Side-chain requirements of a minibinder for a LytR/AlgR family response regulator

A protein surface that mixes opposite charges with small polar groups poses a difficult chemical problem: a binder must replace the water around those groups with well-placed partners, and has little hydrophobic area to bury in return. The site considered here, on a LytR/AlgR family response regulator transcription factor from Enterococcaceae, is of this kind. Glutamates lie among lysine, arginine and histidine, together with serines, threonines and a few nonpolar side chains.

Target sequence: MTNDRGNQKNLFKLKDGDTVRSIDTEDIIFFESSVASHKIILHLENGEIEFYGALKEIEEQCKSFYRCHKSYLINRNHISKIIKSERTVEMSNGETCLVSVRAMKNL

Starting binder sequence: SAMTNAELMKKLNQKIDIVDDEEADEEQLEKAMAELEKMRQQRIKSKRIRILLRMVMRLVRKALVRKAQ

This is the structural model for those sequences.
Amino acid sequence: MTNDRGNQKNLFKLKDGDTVRSIDTEDIIFFESSVASHKIILHLENGEIEFYGALKEIEEQCKSFYRCHKSYLINRNHISKIIKSERTVEMSNGETCLVSVRAMKNL
Amino acid sequence: SAMTNAELMKKLNQKIDIVDDEEADEEQLEKAMAELEKMRQQRIKSKRIRILLRMVMRLVRKALVRKAQ
Repeated sequence: MTNDRGNQKNLFKLKDGDTVRSIDTEDIIFFESSVASHKIILHLENGEIEFYGALKEIEEQCKSFYRCHKSYLINRNHISKIIKSERTVEMSNGETCLVSVRAMKNL
Repeated sequence: SAMTNAELMKKLNQKIDIVDDEEADEEQLEKAMAELEKMRQQRIKSKRIRILLRMVMRLVRKALVRKAQ
């Protein structure tokens, strides 16, 4: 068996209208639930993509991401600051995510 | 009278805790929103606290939408 473990990348796929987009998980800063029902906002350094989804399902699919709050699923590699007095994290794109009391214990 | 930044942060954390408790009913969430709106009417000089207030108001709004379903 020639099992090649070289330059394989992890891709996240989502539906954007009639198209399927593939996004390198290393470029995803975080996901958040939208005020719009059943929608998720994916945050990139230079933009956002809103799509139908659920954080629970994305968390199961993207095991390297951390569910820091019921509304946020973050890429730990994109954390710039952890601010304990606020119970927040600042991400590499300058955006802030809330962190639950329980989730603060694993940061 | 105006609240200090520390008092504002304490109030914001209390509202986050209400939403995270999941047992808060619609009346408790509406009361939390009313209190957040009162805080928003204050002149808050800290940009950081203004950002957090907006985020917490969005959080409460999300919870209210879920209760309405």

The binder has 69 residues and meets the target mainly through its first and third helices. Each step mutates the best design so far and is compared with it. All structures and outcomes are computed predictions, with no affinity measurements to support them.

1. D20E lengthens an acidic side chain in the binder's first helix, where Asp20 hydrogen-bonds to the target's His69. Predicted affinity falls, and aspartate is kept. Glu20 makes the same hydrogen bond, so the contacts do not explain the loss, although a longer side chain may cost more to hold in place.

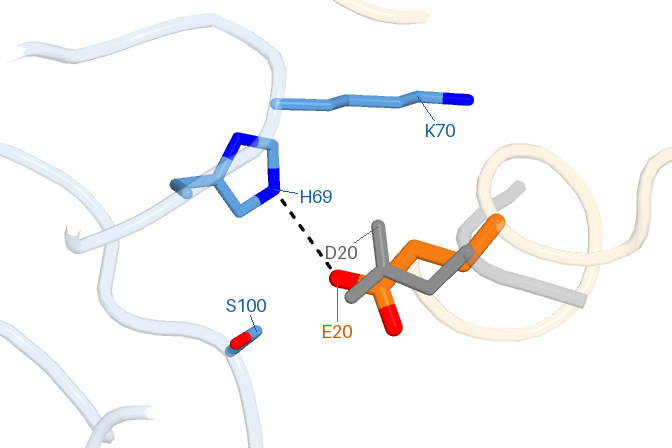
D20E near the target's His69, Lys70 and Ser100, with the old side chain in gray, the new one in orange and target residues in blue. The close-ups each come from a single predicted structure, whose polar contacts are dashed; a bond that most other predictions lack is treated as absent in the text.

2. R48N and K62Q remove two positive charges from the binder's third helix. Arg48 lies against the target's Glu86, forms a salt bridge with it and hydrogen-bonds to Thr96, while Lys62 hydrogen-bonds to the target's Ser33 and touches Val35. The pair is predicted to be very harmful and is discarded. The variant cannot be placed reliably on the target. Shorter, neutral amides probably fail to replace these polar contacts, but the blame cannot be divided between them.

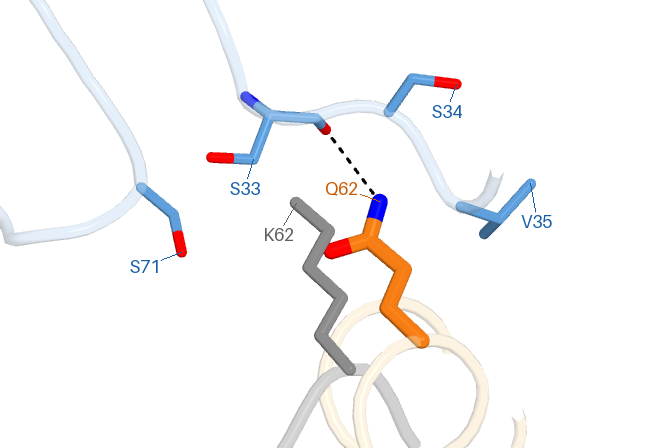
K62Q beside the target's Ser33, Ser34, Val35 and Ser71.

3. K62Y puts an aromatic ring in place of the binder lysine that hydrogen-bonds to both the backbone and the side chain of the target's Ser33. The mutation is predicted to be harmful, so lysine stays. No dependable binding geometry emerges. A rigid phenol is probably a poor substitute for a flexible chain whose ammonium group can serve several acceptors at once.

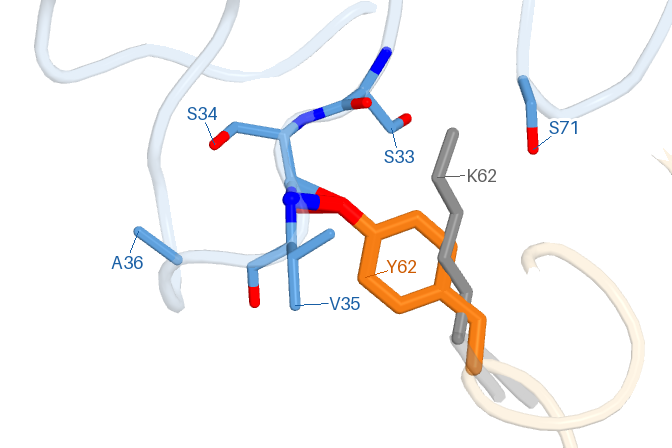
K62Y with the target's Ser33, Ser34, Val35, Ala36 and Ser71.

4. L52S makes a third-helix position small and polar, where the binder's Leu52 rests against the target's Glu86. Predicted affinity falls sharply, and leucine is retained. The position of the variant on the target is uncertain. Serine offers little nonpolar surface and favors helices less than leucine does, so it may weaken both the contact and the helix behind it.

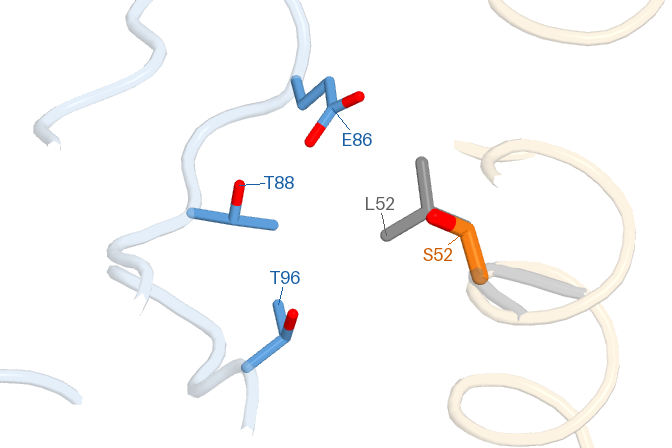
L52S, laid onto the earlier design's pose, near the target's Glu86, Thr88 and Thr96.

5. E22L and K62R are introduced together. The binder's Glu22, in a loop, only grazes the target's Lys70, while its Lys62 engages the target's Ser33 and Val35. Together they are predicted to be harmful, and neither is kept. Leu22 finds no lasting partner, whereas Arg62 forms a salt bridge with the target's Glu32 and hydrogen-bonds to the backbone of Ser33 and Ser34. Elsewhere, the binder's Asn13 and Ile16 gain contacts, but its Leu59 leaves the target's His69. That loss, or the removal of an acid near Lys70, may outweigh the gains.

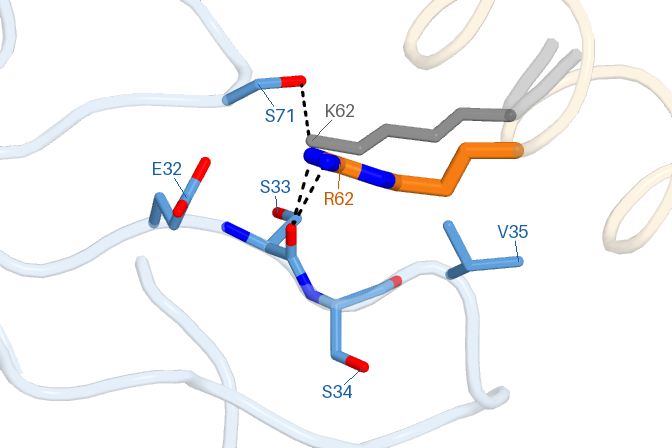
K62R among the target's Glu32, Ser33, Ser34, Val35 and Ser71.

6. N13D and L52W alter both contacting helices of the binder. Asn13 lies against the target's Arg87, with a backbone hydrogen bond to it, and Leu52 touches the target's Glu86. A large fall in predicted affinity rules out the pair. The model settles on no trustworthy complex. Aspartate may be repelled by Glu86, or tryptophan may be too bulky, and this step cannot distinguish the two.

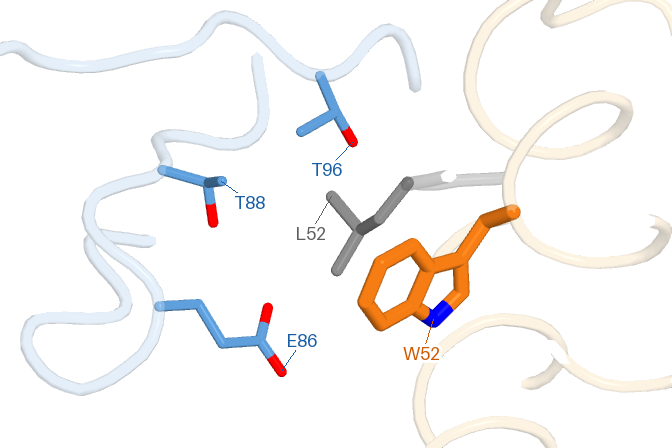
L52W near the target's Glu86, Thr88 and Thr96.

7. V19M replaces a branched side chain with a longer, flexible one in the binder's first helix, where the backbone of Val19 hydrogen-bonds to the target's Lys70. Predicted affinity falls, and valine remains. The placement of the variant is unreliable. Methionine has the same backbone groups, so any effect on that bond is presumably indirect, perhaps through altered local packing.

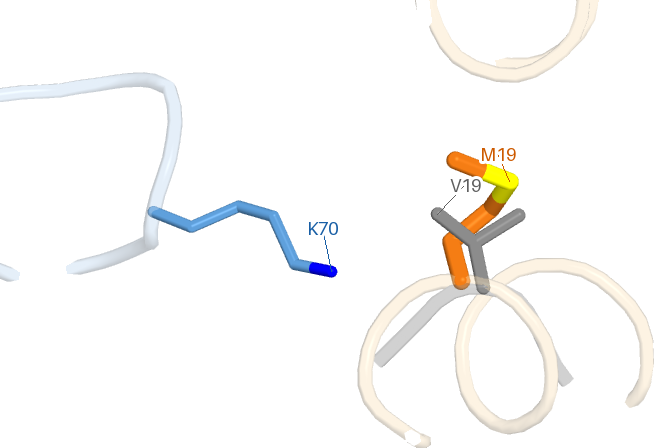
V19M beside the target's Lys70.

8. R48L and L52F change two binder residues a helical turn apart. Both touch the target's Glu86, and Arg48 also pairs with its charge and hydrogen-bonds to Thr96. The combination is predicted to be strongly harmful and is dropped. No convincing bound arrangement is found. Leaving a carboxylate beside two hydrophobic groups without its counter-charge is a plausible cause, as is crowding by the ring.

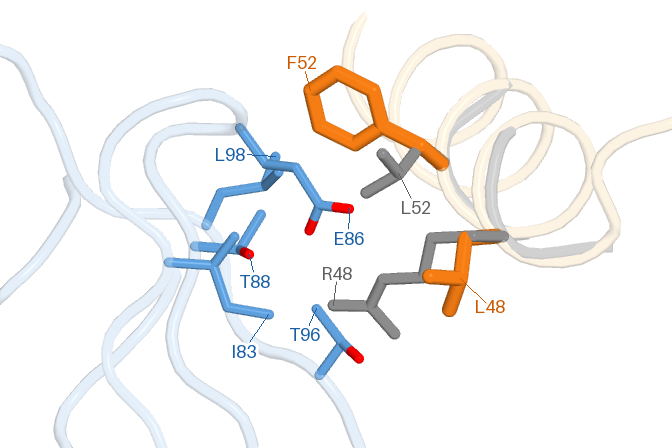
R48L and L52F, laid onto the earlier design's pose, with the target's Ile83, Glu86, Thr88, Thr96 and Leu98.

9. M9R and M55L replace two binder methionines. Met9, in the first helix, touches the target's Glu86, and Met55, in the third, covers the target's Thr96, Cys97 and Leu98. Predicted affinity rises greatly, and this becomes the best design so far. Arg9 only brushes the target's Ser85 and Glu86, Leu55 keeps Thr96 and Leu98, and the binder's Glu22 gains a salt bridge to the target's Lys70. A positive charge near Glu86 and a less flexible hydrophobe on the strand could both contribute.

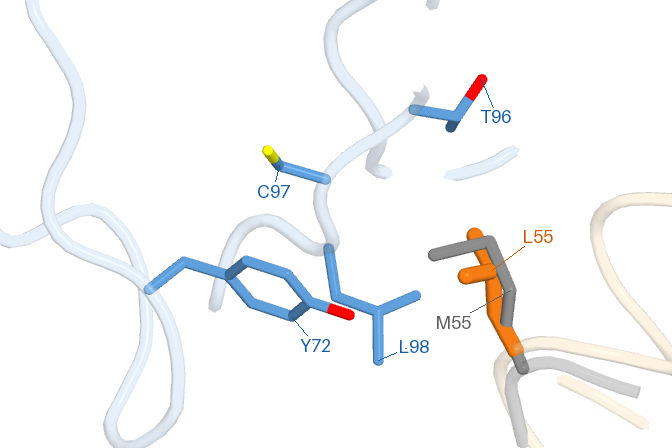
M55L with the target's Tyr72, Thr96, Cys97 and Leu98.

10. R48G removes the binder side chain that lies along the target's Glu86 and forms a salt bridge with it. The mutation is predicted to be very harmful, and arginine stays. Gly48 hardly reaches Glu86, and the binder's Arg9 takes up the salt bridge. This evidently does not compensate, perhaps because glycine also gives up packing and destabilizes the helix.

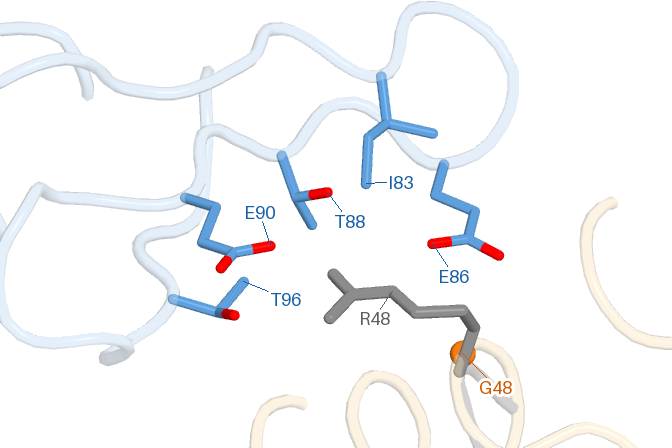
R48G with the target's Ile83, Glu86, Thr88, Glu90 and Thr96.

11. I16V trims a methyl group from the binder's first helix, where Ile16 makes only glancing contact with the target's His69, Arg87 and Leu98. It is predicted to be helpful and is carried forward. Val16 remains marginal to His69 and Arg87, but the binder's Arg9 now rests on the target's Glu86, and its Asn13 hydrogen-bonds to the backbone of the target's Ser85. The smaller side chain may let the helix sit more closely.

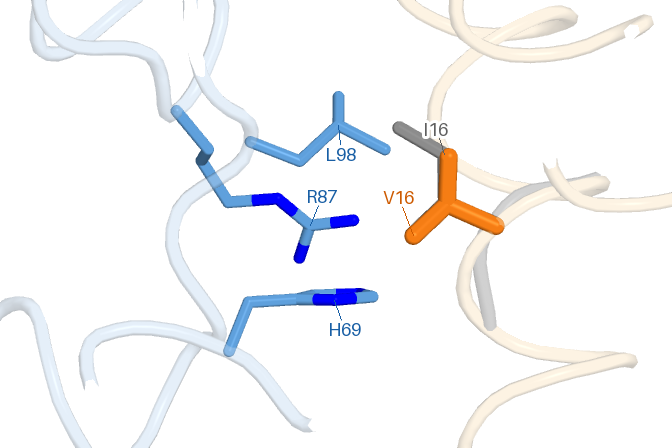
I16V near the target's His69, Arg87 and Leu98.

12. D20E is tried in the new background, where the binder's Asp20 both hydrogen-bonds to the target's His69 and lies against it. Predicted affinity falls, so aspartate is again retained. Glu20 keeps the hydrogen bond but not the close packing, and a new salt bridge between the binder's Lys62 and the target's Glu32 does not make up the difference. The shorter acid seems to fit better.

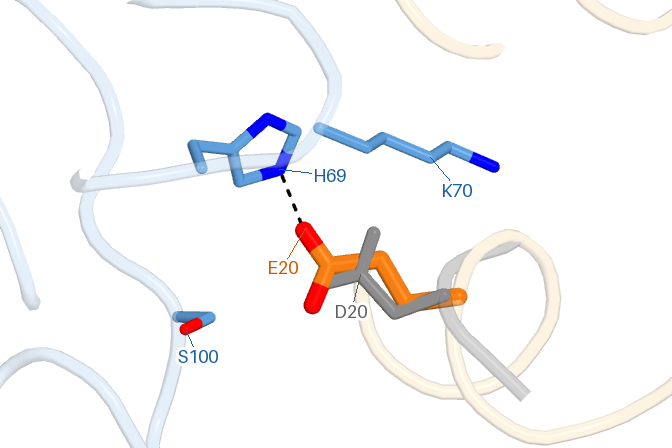
D20E beside the target's His69, Lys70 and Ser100.

13. R9Y and R66L exchange two binder arginines for uncharged residues. Arg9 lies against the target's Ser85 and Glu86, while Arg66, in the third helix, skims the target's Ser33 and Ser34. The pair is predicted to be harmful and is not adopted. Tyr9 touches only Glu86, and Leu66 has no persistent contact. The binder's Asn13 also loses its bond to Ser85, and its Leu52 parts from Glu86. Reduced positive charge near target acids may matter, though neither mutation is tested alone.

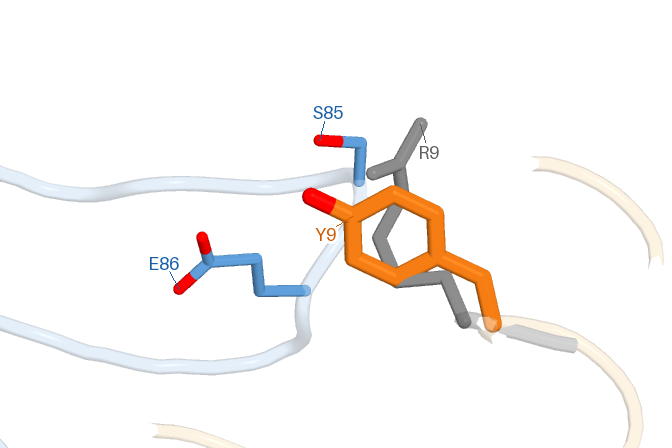
R9Y near the target's Ser85 and Glu86.

14. E22D shortens the binder's loop glutamate, which at this point makes only slight contact with the target's Lys70. Predicted affinity falls steeply, and glutamate is kept. Asp22 does form a salt bridge with Lys70, but the binder's Arg48 loses its hydrogen bond to the target's Thr96, and its Arg58 and Arg61 leave the target's Val35. Satisfying the shorter acid may shift the binder at the expense of the third helix.

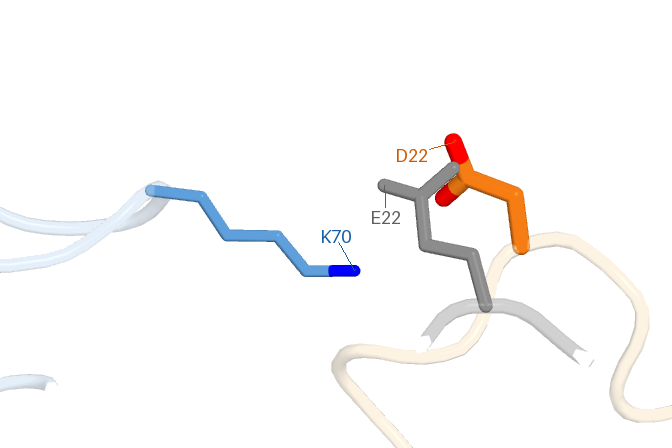
E22D beside the target's Lys70.

15. Q14R and R48G add one arginine to the binder and remove another. Gln14, in the first helix, has no regular target partner, whereas Arg48 now forms salt bridges with the target's Glu86 and Glu90 and hydrogen-bonds to Thr96. The exchange is predicted to be harmful and is set aside. Arg14 also finds no partner, and Gly48 scarcely meets Glu86, although the binder's Arg9 pairs with that acid. Net charge is unchanged, which suggests that the location of the charge matters.

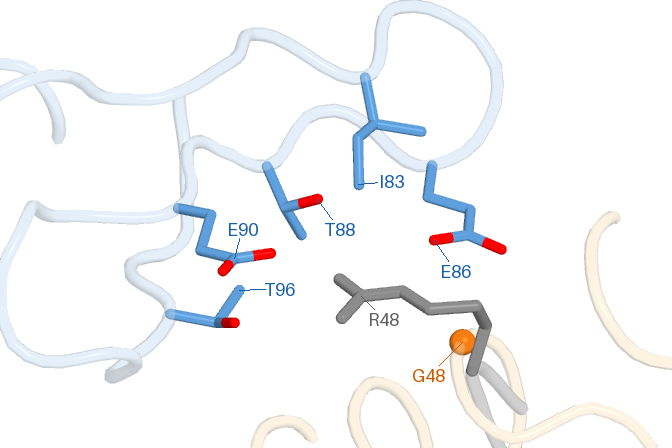
R48G among the target's Ile83, Glu86, Thr88, Glu90 and Thr96.

16. R48G is made alone in the same background, removing the binder's links from this position to the target's Glu86, Glu90 and Thr96. Predicted affinity falls, and Arg48 is retained. Glycine keeps only a trace of contact with Glu86, and the binder's Lys62 no longer rests on the target's Ser34. Losing the arginine is thus sufficient for a predicted loss, probably because it serves two acids at once.

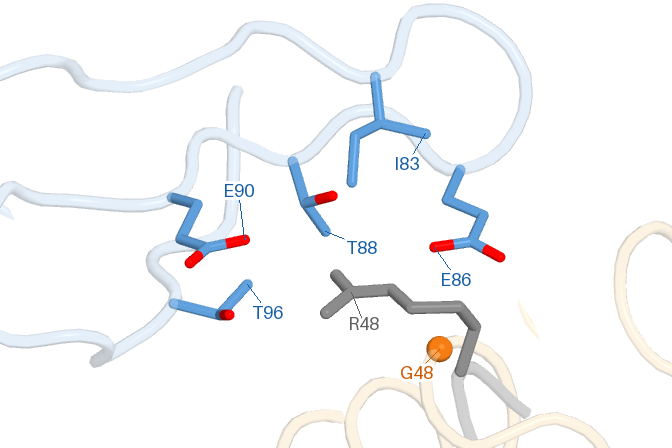
R48G shown against the target's Ile83, Glu86, Thr88, Glu90 and Thr96.

17. D20S substitutes a small hydroxyl side chain for the binder carboxylate that lies against the target's His69 and hydrogen-bonds to it. This is predicted to be severely harmful, and aspartate stays. Ser20 makes only faint contact with the target's His69 and Lys70, and the binder's Arg58 and Arg61 lose the target's Val35. Serine appears to lack the reach and charge needed, while the glutamate variants suggest that reach can also be excessive.

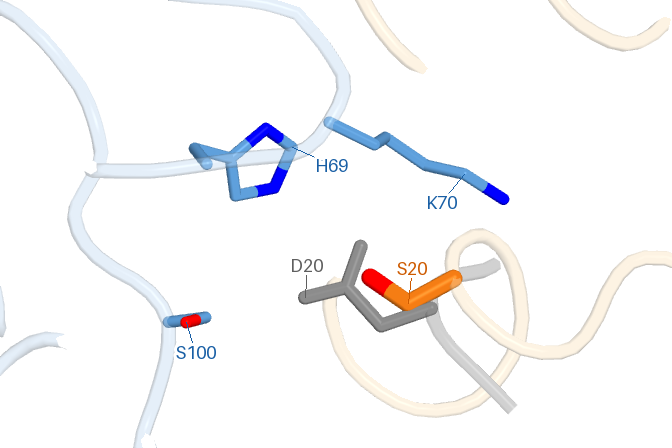
D20S near the target's His69, Lys70 and Ser100.

18. N13L replaces an amide with a hydrophobic group of similar size. The binder's Asn13 hydrogen-bonds to the backbone of the target's Ser85 and contacts Arg87 through both packing and a backbone hydrogen bond. Predicted affinity rises, making this the best design so far. Leu13 gives up those contacts and lies against the target's Glu86. The binder's Arg48, Leu52 and Arg58 also lose contact with the target's Thr96, Glu86 and Val35, respectively. The contacts do not account for the gain, which may reflect leucine's stronger helix preference and easier desolvation.

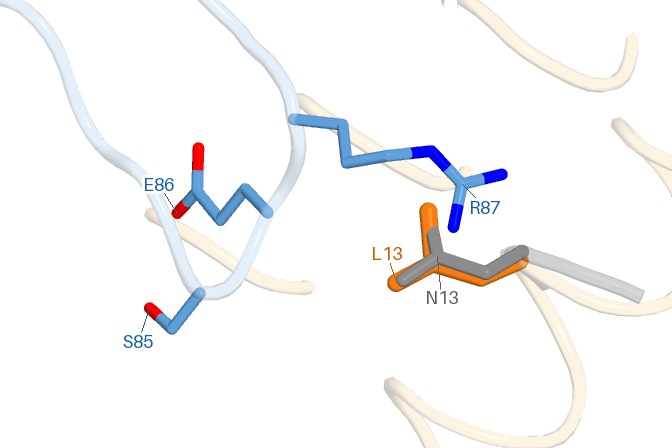
N13L with the target's Ser85, Glu86 and Arg87.

19. L55M restores the original methionine where the binder's Leu55 covers the target's Thr96 and Leu98. The reversal is predicted to be harmful, so leucine is kept. Met55 additionally reaches the target's Cys97, and the binder's Arg58 regains the target's Val35, but its Ile51 loses the target's Thr96. Compact leucine may leave better room for that neighbor. This supports a contribution from M55L in step 9, without establishing the share due to M9R.

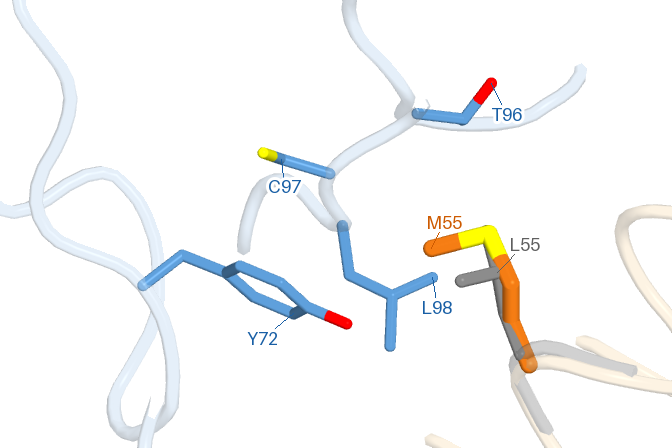
L55M with the target's Tyr72, Thr96, Cys97 and Leu98.

The best design overall is that of step 18, which carries M9R, N13L, I16V and M55L. Its predicted affinity is far higher than that of the starting binder, and its interface is modelled with confidence.

Final binder sequence: SAMTNAELRKKLLQKVDIVDDEEADEEQLEKAMAELEKMRQQRIKSKRIRILLRLVMRLVRKALVRKAQ

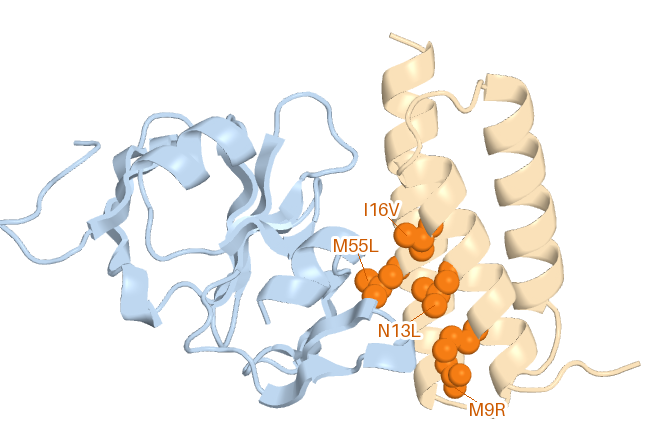
The whole final complex, with the target in pale blue, the binder in pale orange and the side chains that differ from the start as orange spheres.

For this target, the predictions favor charges placed precisely around a compact hydrophobic contact. On the acidic side, the binder's Arg48 pairs with the target's Glu86 and Glu90, while its Arg9 and Leu13 lie against Glu86. On the basic side, the binder's Asp20 engages the target's His69 and Lys70, its Val19 backbone binds Lys70, and its Asp17 pairs with Arg87. The binder's Ile51, Leu55 and Leu59 together cover the target's Thr96, Leu98 and His69, and its Arg58 and Lys62 meet the target's Glu32, with Lys62 also bonding to Ser33. Of these, Asp17, Ile51, Arg58 and Leu59 are never varied, so their roles rest on modelled contacts alone.

Within the binder, the predictions favor a long cation at position 48, a short acid at 20, leucine at 13, 52 and 55, valine at 16 and 19, glutamate at 22 and lysine at 62. They disfavor removing Arg48, lengthening or neutralizing Asp20, shortening Glu22, and placing serine at 52, methionine at 19 or 55, or tyrosine at 62. Aromatic residues at 52 fare poorly too, though only in paired mutations. A new salt bridge or a broader contact is not in itself a predicted gain, since several variants acquire one while loosening the interface elsewhere.